Student: I have a nanobody designed against an amidohydrolase from Hyphomicrobiales.

The target sequence is: MADTSARLFNCCTGHAAPDWKQFERLELAGCMDDPSEPGHTLGLLPAFKAKFFTIYGRFPEPDGTCEAITDVFYPLEALEVAAELALLSGLPVIVHPSLADC

The starting design is: DVQLVESGGGLVQPGGSLRLSCAASGFTSSILVMGWFRQAPGKEREFIGAISWRSGSTFYAVSVKGRFTISRDNSKNTLYLQMNSLRPEDTAVYYCAAVALETGSDFYGKFYWGQGTLVTVSS

How does it sit?

Tutor: All structures and outcomes here are a model's predictions, plausible but untested by experiment. Numbering runs sequentially along each chain, with no antibody scheme. The binder's Leu32, Val33, Phe37, Phe47, Phe59, Val99 and Phe111 cover a target helix bearing Ala83, Ala86, Leu87 and Leu88. In the binder's CDR3 loop, Phe107 and Gly109 make backbone hydrogen bonds to a target strand at Val95 and Val93.

Student: The first round combines Ser52Lys and Val99Tyr. Ser52 touches target Glu80 and hydrogen-bonds to Glu84, while Val99 rests on target Ala83 and Leu87. If I introduce both, does predicted binding go down?

Tutor: Yes, it drops, and the model cannot place the variant reliably. The larger side chains may crowd the helix, though neither swap can be blamed alone. The start remains the parent sequence, our best so far.

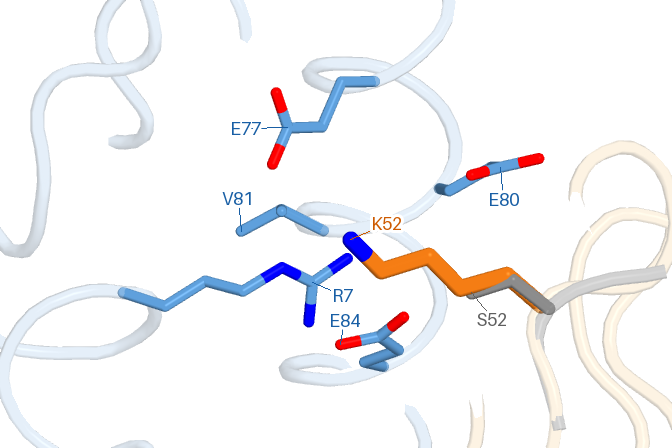
Ser52Lys is laid onto the parent's pose near target Arg7, Glu80 and Glu84, with the old side chain gray, the new orange and target residues blue. Throughout, dashed lines are the polar contacts of just the one model drawn; some don't hold up in repeat predictions, and the text doesn't count them.

Student: Binder Ser57 has no stable contact with the target. Is Ser57Arg predicted to be favourable or unfavourable?

Tutor: Strongly favourable, and it joins the parent sequence. Arg57 lies against target Arg7, while binder Arg54 gains contact with target Glu80 and binder Leu101 with target Ala100. Added packing may help, but with two positive charges close together, the contacts don't fully explain the gain.

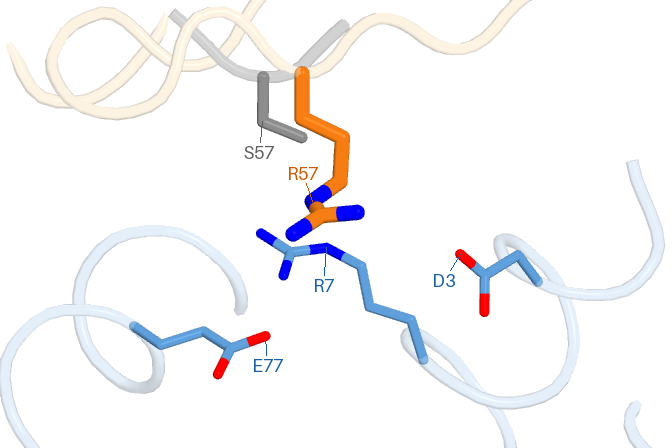
Ser57Arg is shown with target Asp3, Arg7 and Glu77.

Student: Binder Gly35 only grazes target Leu87. Would Gly35Tyr bind any differently?

Tutor: Yes, far more weakly by prediction, with no dependable pose. There is probably no room for a ring here.

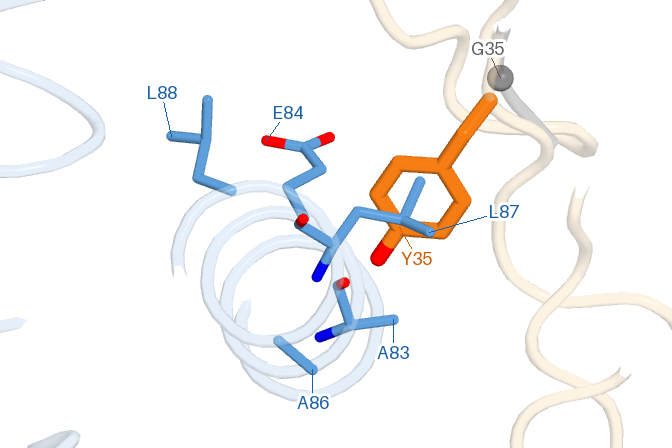
Gly35Tyr is laid onto the parent's pose near target Ala83 and Leu87.

Student: Binder Phe111 touches target Ala86, Leu87, Gly90 and Leu91. Is it correct that Phe111Trp outperforms the parent sequence?

Tutor: No, it is predicted to underperform. Trp111 keeps the other contacts but loses target Leu91, and neighbouring CDR3 residues lose some packing. Its bulk may displace the loop.

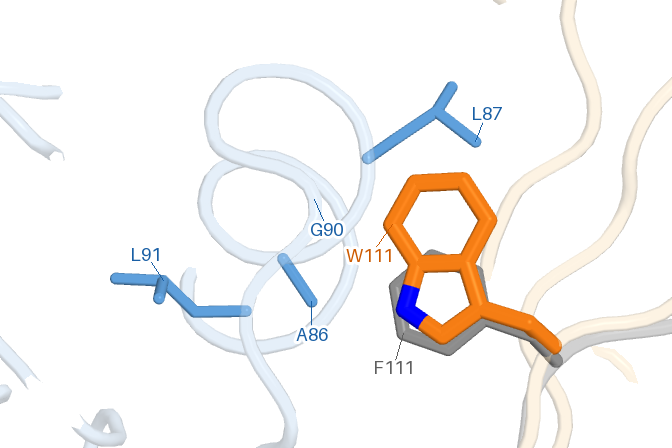
Phe111Trp is shown with target Ala86, Leu87, Gly90 and Leu91.

Student: Ser52Lys, beside target Glu80 and Glu84, now comes with Phe107Ile. Phe107 lies against target Val95, Pro97 and Ala100. Is this worth synthesizing for tighter binding?

Tutor: No, it is expected to bind far worse, and its placement is uncertain. Both variants with Lys52 fare poorly, but losing the ring at 107 may also hurt.

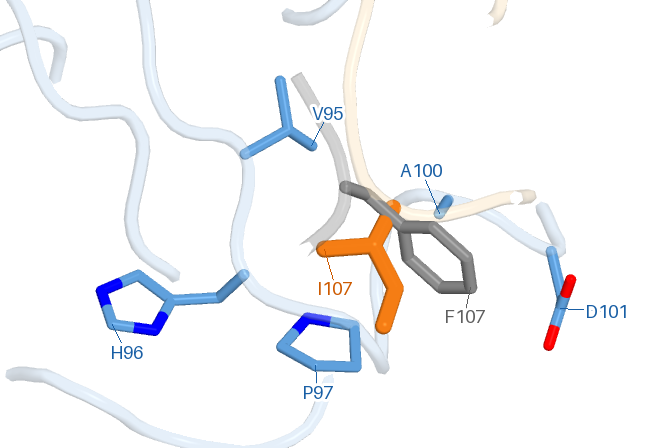
Phe107Ile is laid onto the parent's pose near target Val95, Pro97 and Ala100.

Student: Next come Phe107Tyr and Gly109Leu, where the binder's backbone pairs with target Val95 and Val93. If I introduce them, does binding go down?

Tutor: No, predicted binding goes up, and both swaps carry forward. The backbone bonds persist, Tyr107 touches target Val95 and Ala100, and Leu109 reaches target Ala82, Ala83, Val93 and Val95. Either the added hydroxyl or the leucine's packing could help; this round cannot separate them.

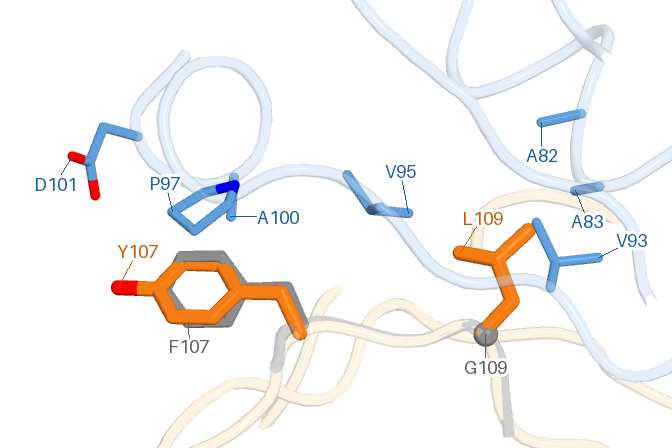
Phe107Tyr and Gly109Leu are shown with target Ala82, Val93, Val95 and Ala100.

Student: Binder Phe111 now rests on target Ala86, Leu87 and Gly90. Is Phe111His favourable or unfavourable?

Tutor: Favourable in the model, so it enters the parent sequence. His111 touches target Ala86 and Gly90 and hydrogen-bonds to the Ala86 backbone. Carbonyls near a helix's end often lack partners, which may explain why a polar side chain suits this spot.

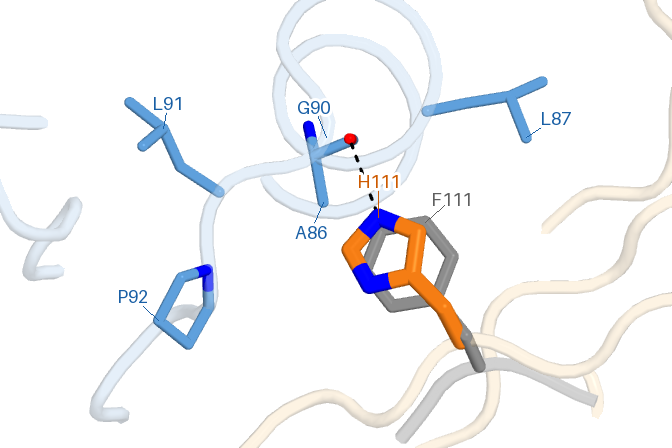
Phe111His is shown with target Ala86, Leu87 and Gly90.

Student: Binder Thr28 and Glu102 make no lasting target contacts. Would Thr28Ile with Glu102Arg bind any differently?

Tutor: Essentially no differently, by prediction. Neither new residue engages the target, which probably explains it. Neutral swaps like these aren't kept.

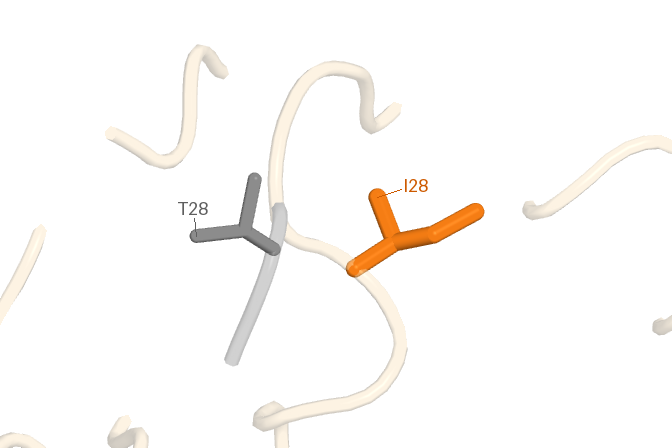
Thr28Ile is shown with the old binder laid onto the new pose and no target residue near enough to draw.

Student: Binder Val33 touches target Ala83 and Leu87, and binder Tyr107 meets target Val95 and Ala100. Does Val33Leu with Tyr107His outperform the parent sequence?

Tutor: No, it underperforms in the model. Leu33 adds target Glu84, and His107 keeps the backbone bond while touching target Val95, Pro97 and Ala100. However, binder Val99 loses target Ala86, and binder Lys65 loses a salt bridge to target Asp3. Crowding at 33 or the smaller ring at 107 could be responsible.

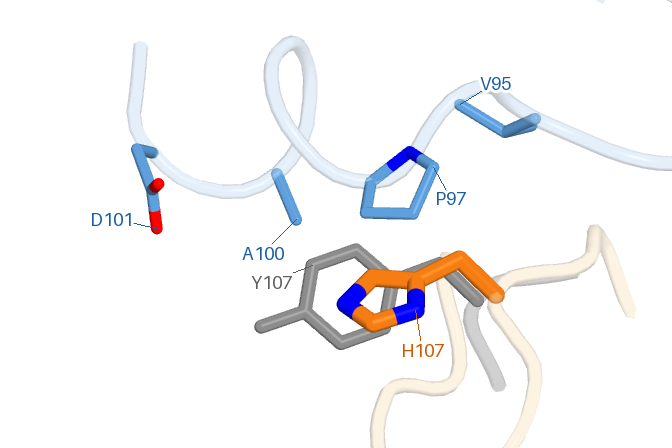
Tyr107His is shown with target Val95, Pro97 and Ala100.

Student: Binder Leu32 sits against target Ala83. Is Leu32Tyr worth making for tighter binding?

Tutor: Probably not; computed binding looks unchanged. Tyr32 keeps that contact and adds target Leu79, so there seems to be room for a ring but little reward.

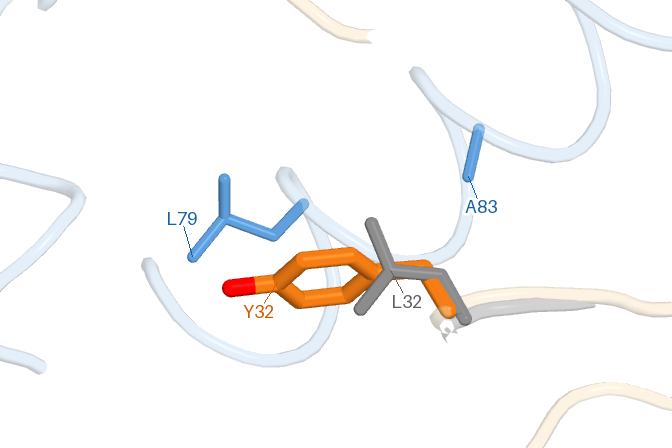
Leu32Tyr is shown with target Leu79 and Ala83.

Student: Binder Ser105 has no steady partner, while Leu109 touches target Ala82, Ala83, Val93 and Val95. If I introduce Ser105Asp and Leu109Gly, does binding go down?

Tutor: No, it is predicted to hold steady. Asp105 stays unengaged, and Gly109 keeps only the backbone bond to target Val93. Binder Leu32 and Leu101 gain contacts, perhaps compensating.

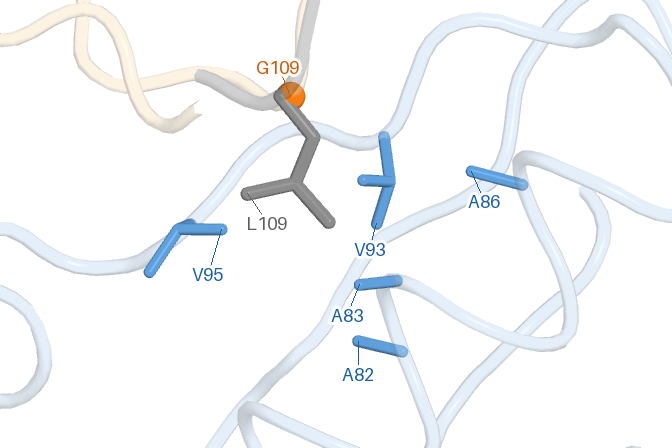
Leu109Gly is shown with target Ala82, Ala83, Val93 and Val95.

Student: Binder Val33 lies on target Ala83 and Leu87, and binder Ala50 just brushes that leucine. Is Val33Trp with Ala50Trp favourable or unfavourable?

Tutor: Very unfavourable by prediction, and no convincing pose emerges. Two bulky rings probably cannot fit around target Leu87, though their separate effects are unknown.

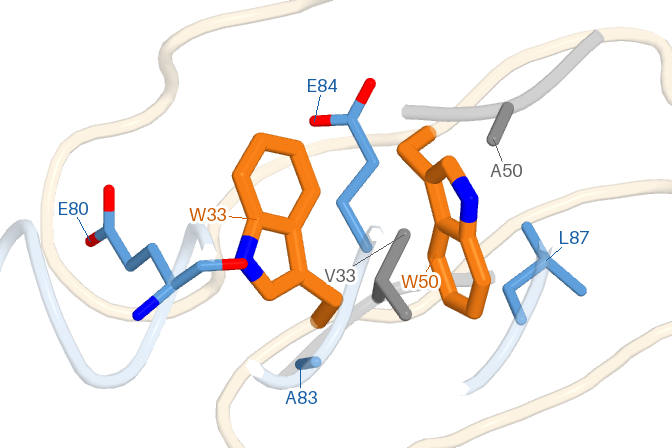
Val33Trp and Ala50Trp are shown with target Ala83, Glu84 and Leu87.

Student: Would Leu109Gly alone, removing the side chain between the target's helix and strand, bind any differently?

Tutor: Essentially no differently in the model. The backbone bond to target Val93 again survives. The leucine looks dispensable, which hints that Tyr107 supplies the gain when the two arrive together, although position 111 has changed since.

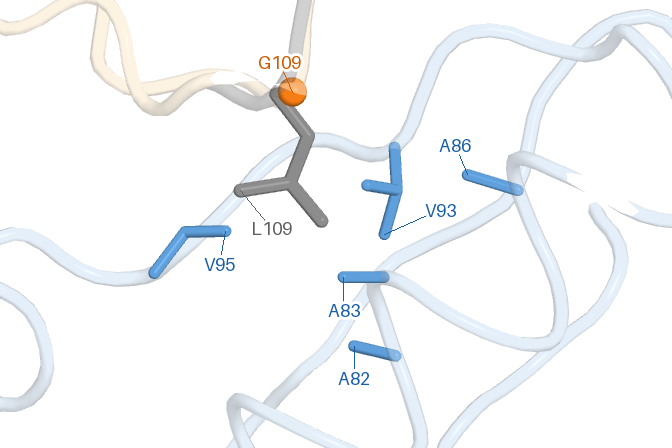
Leu109Gly is shown with target Ala82, Ala86, Val93 and Val95.

Student: Binder Ser55 hydrogen-bonds to target Glu80. Is it correct that Ser55Lys outperforms the parent sequence?

Tutor: No, predicted performance is on par. Lys55 finds no stable partner despite the nearby acid, and binder Ser52 loses its bond to target Glu84. These bonds may contribute little because water competes for them.

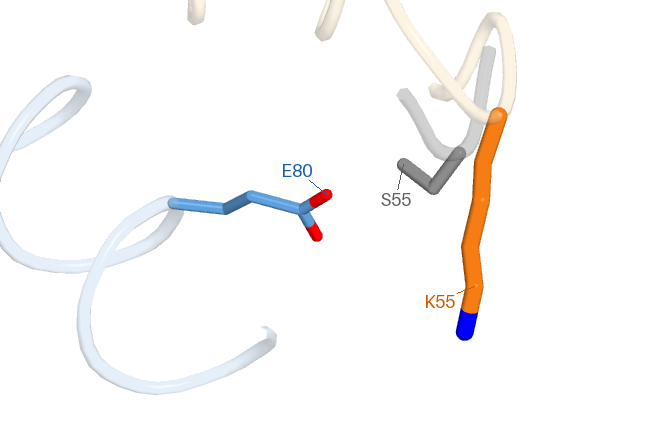
Ser55Lys is shown with target Glu80.

Student: Binder Leu109 still touches target Ala82, Ala83, Val93 and Val95. Is Leu109Ile worth synthesizing?

Tutor: Probably not; predicted binding looks unchanged. Ile109 keeps those contacts and the backbone bond, consistent with the side chain mattering little here.

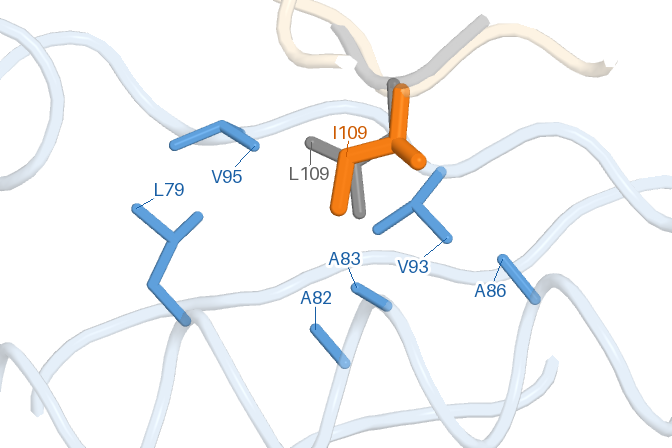
Leu109Ile is shown with target Ala82, Ala83, Val93 and Val95.

Student: Binder His111 bonds to the backbone of target Ala86 and touches Gly90. If I introduce His111Trp, does binding go down?

Tutor: Yes, modelled binding drops. Trp111 rests on target Ala86, Leu87 and Gly90 without that hydrogen bond. As before, tryptophan seems too bulky to sit well here.

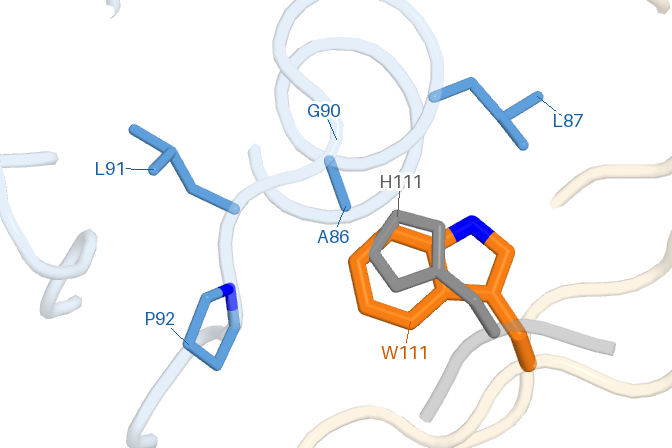
His111Trp is shown with target Ala86, Leu87 and Gly90.

Student: Binder Phe59 contacts target Thr4, Glu84 and Leu88. Is Phe59Ile favourable or unfavourable?

Tutor: Neither; the prediction is neutral. Ile59 retains target Thr4 and Leu88, so a smaller hydrophobic residue seems sufficient. Binder Lys65 loses its salt bridge at no apparent cost.

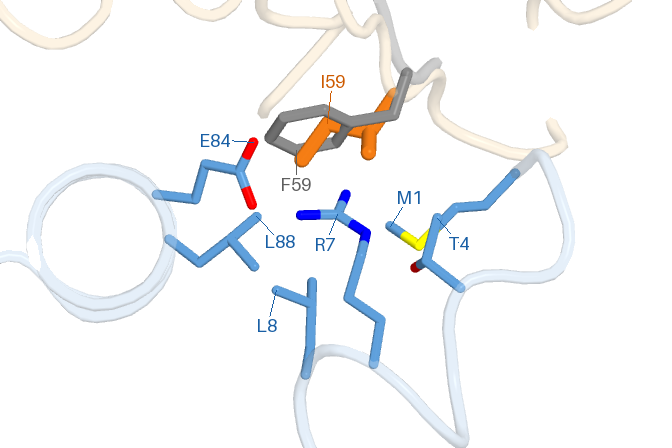
Phe59Ile is shown with target Thr4, Glu84 and Leu88.

Student: Back at binder His111, beside target Ala86 and Gly90, does His111Asn outperform the parent sequence?

Tutor: No, it is computed to be on par. Asn111 touches target Gly90 and hydrogen-bonds to the backbones of target Ala86 and Leu91. That suggests hydrogen bonding matters more here than a ring.

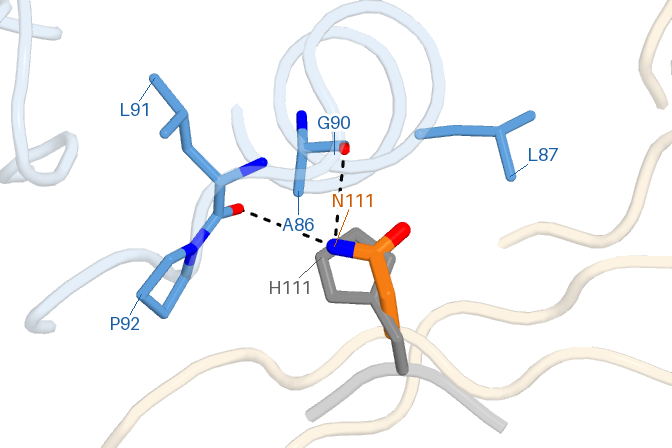
His111Asn is shown with target Ala86, Gly90 and Leu91.

Student: Which design ranks best overall?

Tutor: The one carrying Ser57Arg, Phe107Tyr, Gly109Leu and Phe111His. It is predicted to bind far better than the start, with a confidently modelled interface.

Its sequence is: DVQLVESGGGLVQPGGSLRLSCAASGFTSSILVMGWFRQAPGKEREFIGAISWRSGRTFYAVSVKGRFTISRDNSKNTLYLQMNSLRPEDTAVYYCAAVALETGSDYYLKHYWGQGTLVTVSS

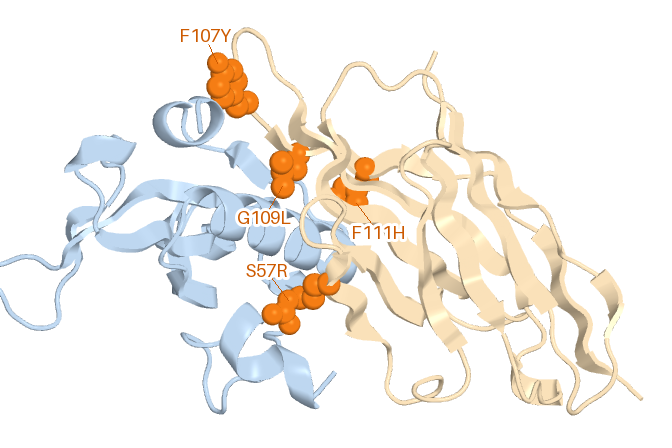
The final complex shows the target in pale blue and the binder in pale orange, with side chains that differ from the start as orange spheres.

Student: So what does this target want from a binder?

Tutor: The predictions favour a hydrophobic surface over the target helix around Ala83 and Leu87, with binder positions 107 and 109 pairing backbones with the target strand. On the binder, they favour arginine at 57, a compact hydrogen-bond donor such as histidine or asparagine at 111, and probably tyrosine at 107. Positions 32, 55, 59 and 109 tolerate the swaps tried.

They argue against tryptophan at 111 and tyrosine at 35. They also favour keeping 33, 50, 52 and 99 small, though that evidence comes only from paired swaps.